# Mutating a nanobody against Hexamita inflata Rab11

A phenylalanine in one helix of Rab11 from Hexamita inflata is the landmark of this site, with the CDR3 loop of a 121-residue nanobody gathered around it. All structures and outcomes here are computed, and no assay stands behind them.

Target sequence: MNVNYKMIMIGDAAVGKTSLIYRYISNIFMDTYASTTITSFVSKRVKDINLNIWDSAGQERFKSLVPSFFRQVKTIVIVFSAEDPKSFEKSKEWYDLIQKTVTEPAQIIMVQNMIDKVQNKTVSQNILDYTKEHNMQFCQCSAKTGEGVQELFNIILSHANSIMPELKQRQEELLHTIITEERIKCSCCE

Starting nanobody: EVQLVESGGGLVQPGGSLRLSCAASGRRFSLYDMGWFRQAPGKGRELVASISSDGSRTYYPDSVEGRFTISRDNAKRMVYLQMNSLRAEDTAVYYCAAIASFEWSPPGIYWGQGTQVTVSS

Here is the predicted structure of the unmutated complex.
Amino acid sequence: MNVNYKMIMIGDAAVGKTSLIYRYISNIFMDTYASTTITSFVSKRVKDINLNIWDSAGQERFKSLVPSFFRQVKTIVIVFSAEDPKSFEKSKEWYDLIQKTVTEPAQIIMVQNMIDKVQNKTVSQNILDYTKEHNMQFCQCSAKTGEGVQELFNIILSHANSIMPELKQRQEELLHTIITEERIKCSCCE
Amino acid sequence: EVQLVESGGGLVQPGGSLRLSCAASGRRFSLYDMGWFRQAPGKGRELVASISSDGSRTYYPDSVEGRFTISRDNAKRMVYLQMNSLRAEDTAVYYCAAIASFEWSPPGIYWGQGTQVTVSS
């Protein structure tokens, strides 16, 4: 029986979150995606894991719902663009919100995307200092070339495997709760 | 799927109190985080309180913290909002919401029909 593994990708709309997901799922890159054809949620089965990926797609108006929407999340990927220093500053704001509001432990990975579009791929010291200070894992990626994408998802799946007993226990507890709730509904609808 | 029916709205003077109730029917109420949202004329819906599925965690924005209290009774399938020290700016339609955030599906919100709260002298 496959276990469900919830992960969320966040970041500004122009940092290529959806392209990273599509590269991993389908091994394709498209220069342009129509927003109406890109879903905010995709699922991929990897061995015993249903990897459930939520693309926040710039839904910043839901910041007040982060405590509820991030419930049971196991990996949070914060994406910024190598082309846009402002997107890195925005990723710090997301990190601060997560630390303030998300109480369950989650793997946090910061991703610098679009490295194919810069000459110097050397990670700047301020990024290295920031991720070290906050004990974050860090990856550089290009959805266009595929560089770093498999490594990113291997890091995510490695974490999923390391907590597999917790995932299995949660799934058993959830099933028990659903069975009990169905019995209560049938007997005490009043 | 969950269905929500709000009650307890009405007209109240500034400084007064109201208690809103939300009766839930349908499947799996105890798995949902629950919230109260409000919508003033010409504005979007805003969260004013939320409570975790087991009731152990609550959240309030600064505008209502200390004045509003959310609670739930999973056995009775009820959610409540106690509103104290009401102000004119609290005038709005108040909606009960069931917040779906399961690990197997995209997040979503099921809404009730709303109940009007009017604070005026």

Numbering runs sequentially along each chain, with no antibody scheme. That phenylalanine is the target's Phe69, next to its Ser68. The nanobody's CDR1 lies against another target helix, which carries Glu181 and Glu182. Each step mutates the reference, meaning the best design so far.

## Step 1: S105R

With S105R in CDR3, predicted binding is essentially unchanged, so the reference stays. Arginine only grazes the target's Phe41, as serine did. The pose shifts and contacts are traded, with the nanobody's Arg28 gaining a salt bridge while its Arg27 loses one.

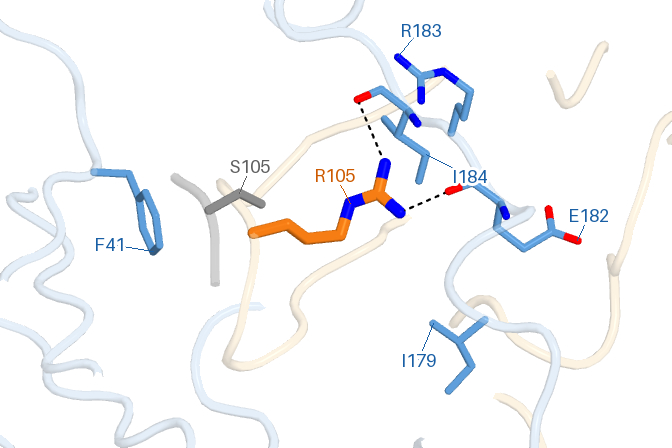
S105R near the target's Phe41 and Glu182, with the old side chain gray, the new one orange and target residues blue. Here and below, any dashes link polar atoms that lie close in one sampled model; some don't hold up in repeat predictions, and the text doesn't count them.

## Step 2: E103D and G108L

The CDR3 pair E103D and G108L is predicted to bind about as well as the reference and is not kept. The shorter Asp103 gives up packing against the target's Asn4, Lys6 and Gln72, but retains the salt bridge to Arg170 and the backbone hydrogen bond to Asn52. Those polar links may matter more than the packing. The nanobody's Leu108 finds no lasting partner.

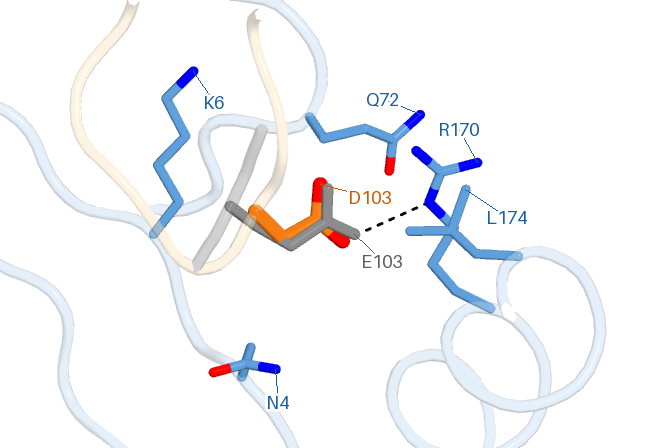
E103D with the target's Asn4, Lys6, Gln72 and Arg170.

## Step 3: W104P

W104P, in CDR3, is predicted to bind worse and is dropped. Tryptophan packs against the target's helical Leu174, whereas the proline variant cannot be placed reliably. Proline offers far less nonpolar surface and restricts the backbone, either of which could be responsible.

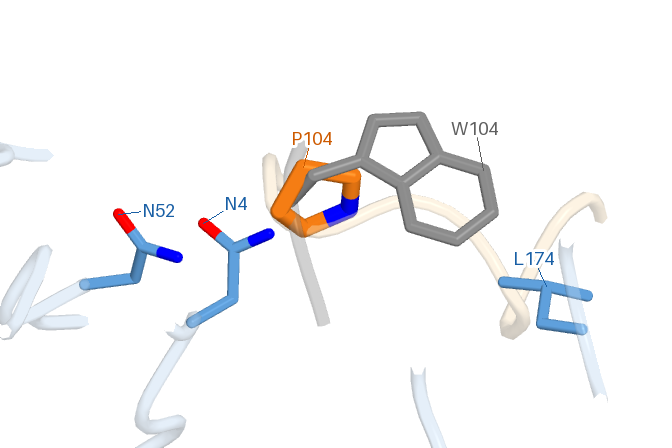
W104P with the target's Asn4, Asn52 and Leu174.

## Step 4: P106F

Predicted binding also worsens with P106F, which is discarded. This CDR3 proline rests against Phe41 on a target strand, and without it the complex becomes uncertain. Phenylalanine is nonpolar too, so the trouble may be its size or the loss of proline's hold on the loop's shape.

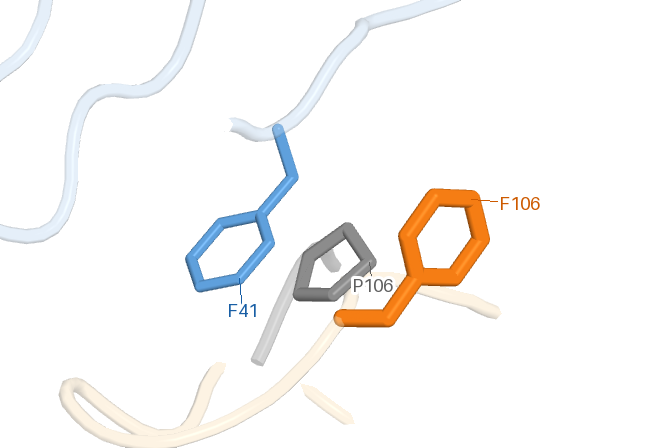
P106F beside the target's Phe41.

## Step 5: S30G and I99T

Combining S30G in CDR1 with I99T in CDR3 gives a design predicted to bind far worse, and the reference stands. Ser30 hydrogen-bonds to the target's Glu181, while Ile99 packs against the target's Ser68 and Phe69. The mutations remove a hydroxyl from one contact and make the other smaller and more polar. No dependable pose emerges, and either could be the cause.

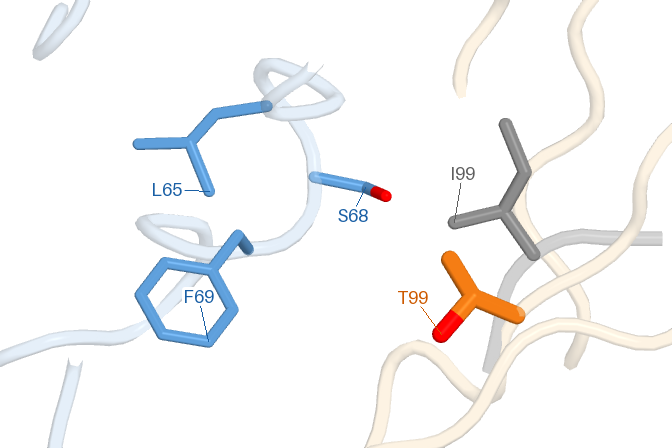
I99T with the target's Leu65, Ser68 and Phe69.

## Step 6: F102R and P107R

F102R and P107R, both in CDR3, are together predicted to bind worse and are set aside. Phe102 only brushes the target's Lys6, but Pro107 packs against the target's Trp54 and Phe69. The variant's placement is unresolved. Long, positive side chains may fit poorly near a lysine or against those rings, though their effects cannot be separated.

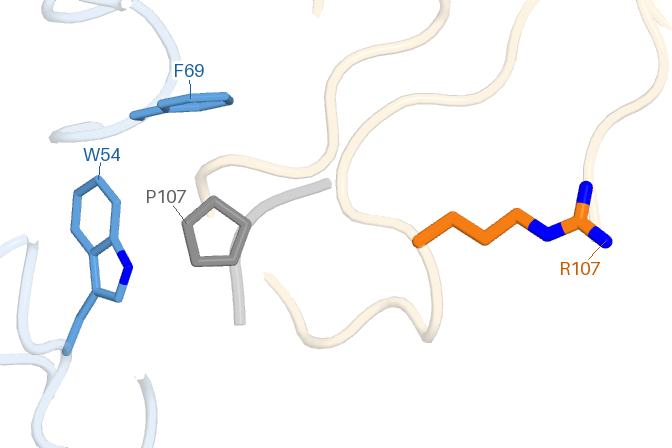
P107R near the target's Trp54 and Phe69, with the variant laid onto the earlier pose.

## Step 7: R27N and S50N

With R27N in CDR1 and S50N in CDR2, the nanobody is predicted to bind better, and this becomes the reference. Position 27 swaps a salt bridge to the target's Glu182 for a hydrogen bond to its Lys185. Ser50 had no stable contact, but the longer Asn50 hydrogen-bonds to the target's Ser68, including its backbone. That added reach is a plausible source of the gain, although this step does not isolate it.

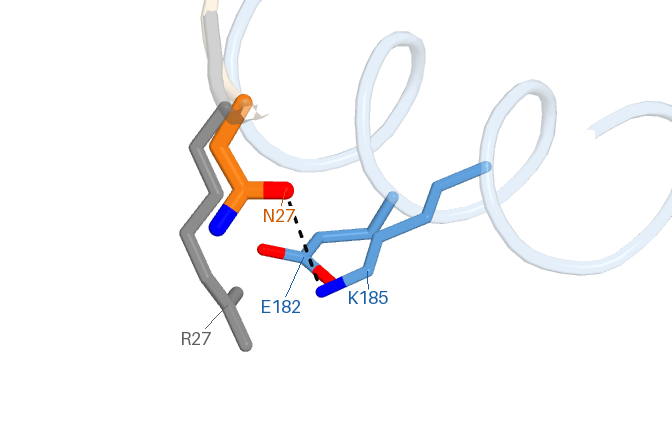
R27N with the target's Glu182 and Lys185.

## Step 8: D33N and S101N

D33N in CDR1 plus S101N in CDR3 is predicted to bind far worse, so neither is kept. Asp33 hydrogen-bonds to the target's Ser68 and forms a salt bridge with its Arg71. Ser101 hydrogen-bonds to the target's Lys6 and the backbone of its Ser68 and Phe69. Lost charge at the first position or added bulk at the second could explain why no clear binding mode remains.

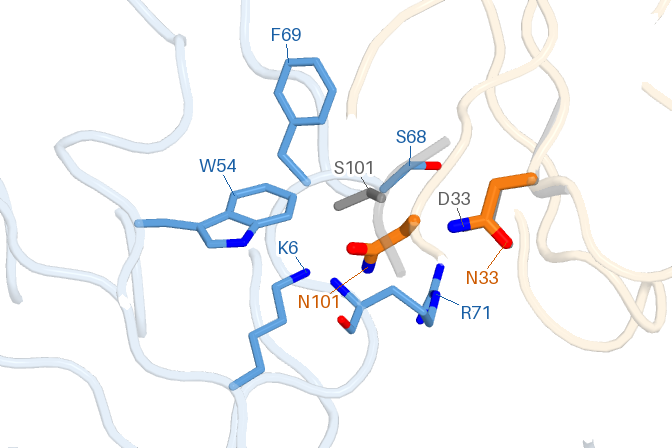
S101N and D33N near the target's Lys6, Ser68, Phe69 and Arg71, with the variant laid onto the earlier pose.

## Step 9: D33H and E103D

The variant carrying D33H and E103D is predicted to bind far worse and is rejected. Its pose is unreliable. Histidine cannot supply Asp33's negative charge to the target's Arg71, whereas aspartate at 103 kept its salt bridge to the target's Arg170 in step 2. Suspicion therefore falls on D33H, without proof.

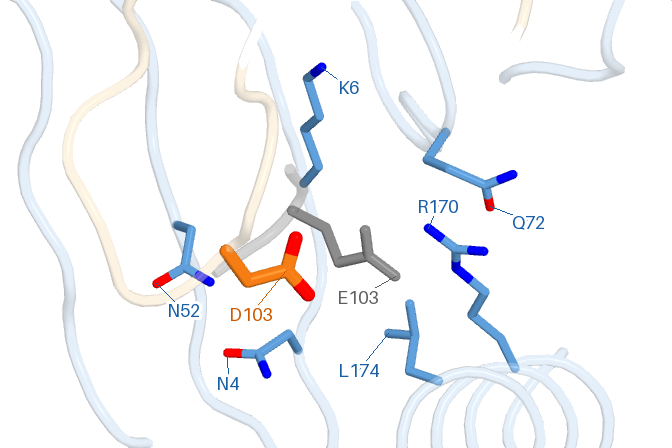
E103D near the target's Lys6, Asn52 and Arg170, with the variant laid onto the earlier pose.

## Step 10: P107G

P107G makes no real difference to predicted binding, and the reference holds. Proline's packing against the target's Trp54 and Phe69 dwindles to a faint touch on Trp54. Apparently neither that packing nor proline's rigidity is essential here.

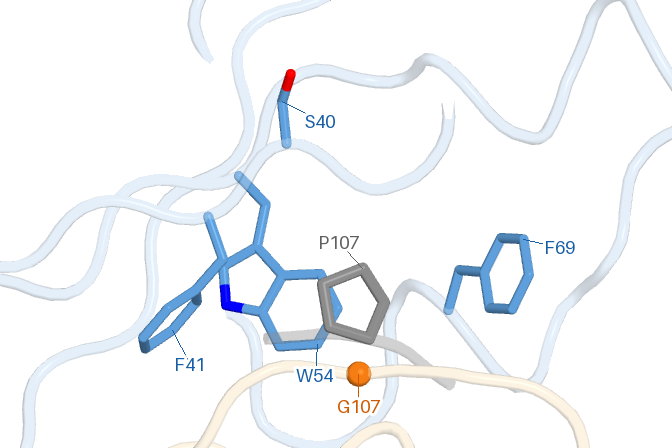
P107G with the target's Phe41, Trp54 and Phe69.

## Step 11: S101V

S101V is predicted to bind on a par with the reference and is not adopted. Serine's hydrogen bonds to the target's Lys6, Ser68 and Phe69 give way to valine packing against the target's Trp54, Ser68 and Phe69. Nonpolar contact seems to compensate for the lost polar links.

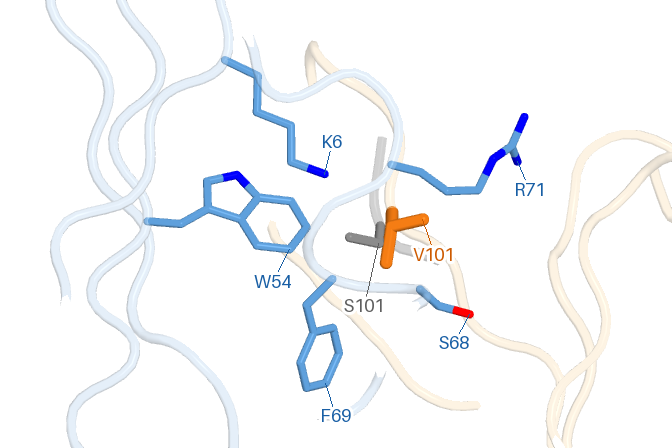
S101V among the target's Lys6, Trp54, Ser68 and Phe69.

## Step 12: N50L

N50L yields a nanobody predicted to bind far worse, so Asn50 stays. Leucine is similar in size but its side chain cannot hydrogen-bond to the target's Ser68, and the pose becomes doubtful. Serine was tolerated here without those bonds, so pressing a nonpolar group against polar atoms probably adds a cost.

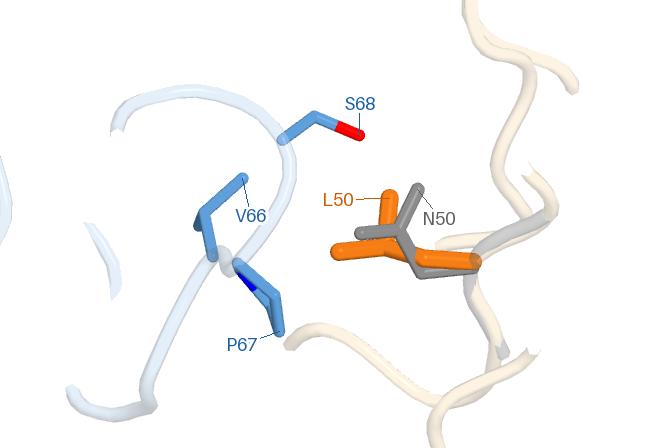
N50L near the target's Val66, Pro67 and Ser68, with the variant laid onto the earlier pose.

## Step 13: D33N

On its own, D33N is predicted to bind far worse and is discarded. Asparagine keeps aspartate's shape and can still hydrogen-bond, yet no convincing complex forms. This points to the charge pairing with the target's Arg71. D33N could thus account for step 8, leaving the effect of S101N unknown.

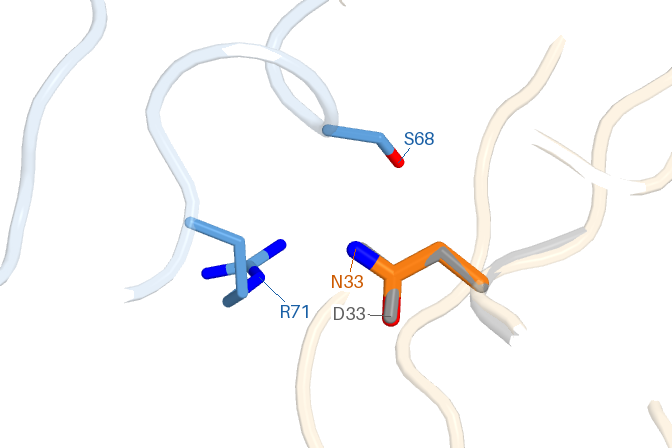
D33N near the target's Ser68 and Arg71, with the variant laid onto the earlier pose.

## Step 14: Y59N and W104E

Together, Y59N in CDR2 and W104E in CDR3 are predicted to bind far worse, and both are dropped. Tyr59 packs against the target's Pro67, and Trp104 against the target's Asn4 and Leu174. Smaller polar residues replace both rings, and the placement is left uncertain. The result agrees with step 3 on the value of tryptophan, but Y59N may share the blame.

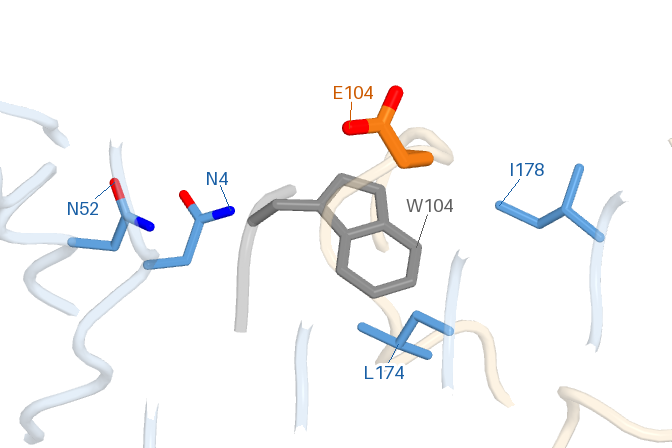
W104E near the target's Asn4, Leu174 and Ile178, with the variant laid onto the earlier pose.

## Step 15: P107T

P107T is predicted to bind better and becomes the reference. Where proline only packed, threonine hydrogen-bonds to the target's Trp54 while still packing against its Phe69. Since glycine merely matched proline, the gain probably comes from threonine's combination of a hydroxyl and a methyl group.

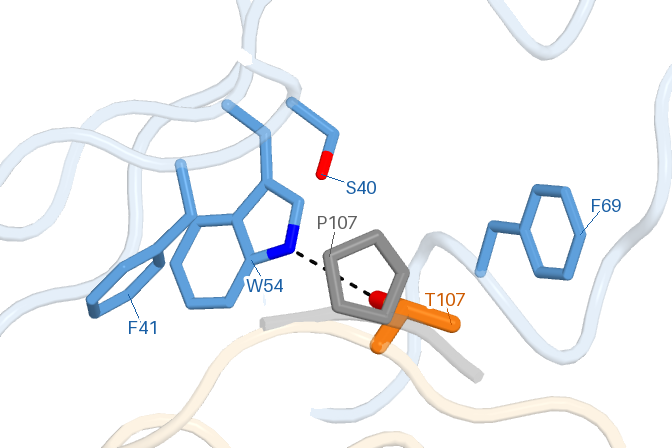
P107T with the target's Phe41, Trp54 and Phe69.

## Step 16: N27R

Reverting with N27R leaves predicted binding about level, so Asn27 is retained. Asparagine by now scarcely reaches the target's Lys185. Arginine restores the salt bridge to the target's Glu182, while the nanobody's Leu31 loses a backbone hydrogen bond to the target's Arg71. This indifference suggests that S50N supplied the gain in step 7.

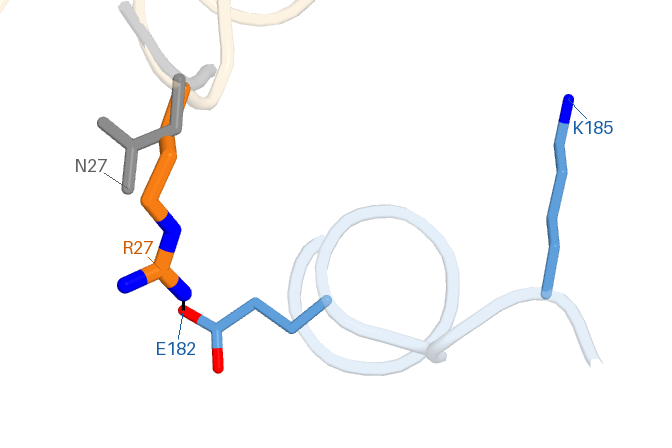
N27R with the target's Glu182 and Lys185.

## Step 17: G108R

With G108R in CDR3, the design is predicted to bind better and takes over as the reference. Neither glycine nor arginine holds a contact with the target, so the contacts do not explain the gain.

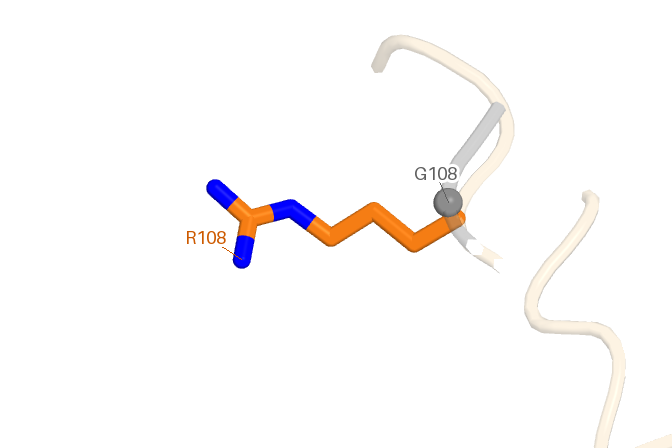
G108R, with no target residue close enough to be drawn.

## The resulting design

The best design carries R27N, S50N, P107T and G108R. It is predicted to bind far better than the start, with a confidently modelled interface.

Final nanobody: EVQLVESGGGLVQPGGSLRLSCAASGNRFSLYDMGWFRQAPGKGRELVANISSDGSRTYYPDSVEGRFTISRDNAKRMVYLQMNSLRAEDTAVYYCAAIASFEWSPTRIYWGQGTQVTVSS

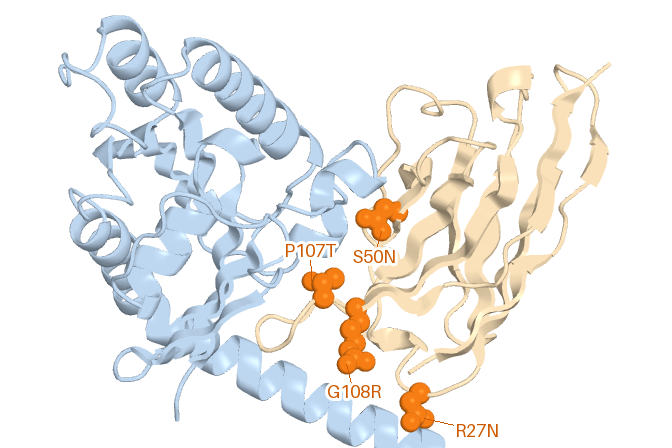
The whole final complex, with the target pale blue, the nanobody pale orange and side chains that differ from the start as orange spheres.

## What this target wants from a binder

The predictions favor polar partners around the target's Ser68 and Arg71: a negatively charged aspartate at nanobody position 33 and a hydrogen-bonding asparagine at 50. In CDR3 they favor tryptophan at 104 against the target's Leu174, proline at 106 against its Phe41, and threonine at 107 between its Trp54 and Phe69. Arginine at 108 is favored for reasons that remain unclear.

The nanobody's Ser30, Tyr59 and Ile99 also contact the target and are sensible to keep, although each was changed only in a pair. Position 103 appears to accept either acidic residue opposite the target's Arg170. There is latitude at 27, 101 and 105.

The predictions argue against neutralizing position 33, putting leucine at 50, removing the aromatic ring at 104, or placing a bulky ring at 106.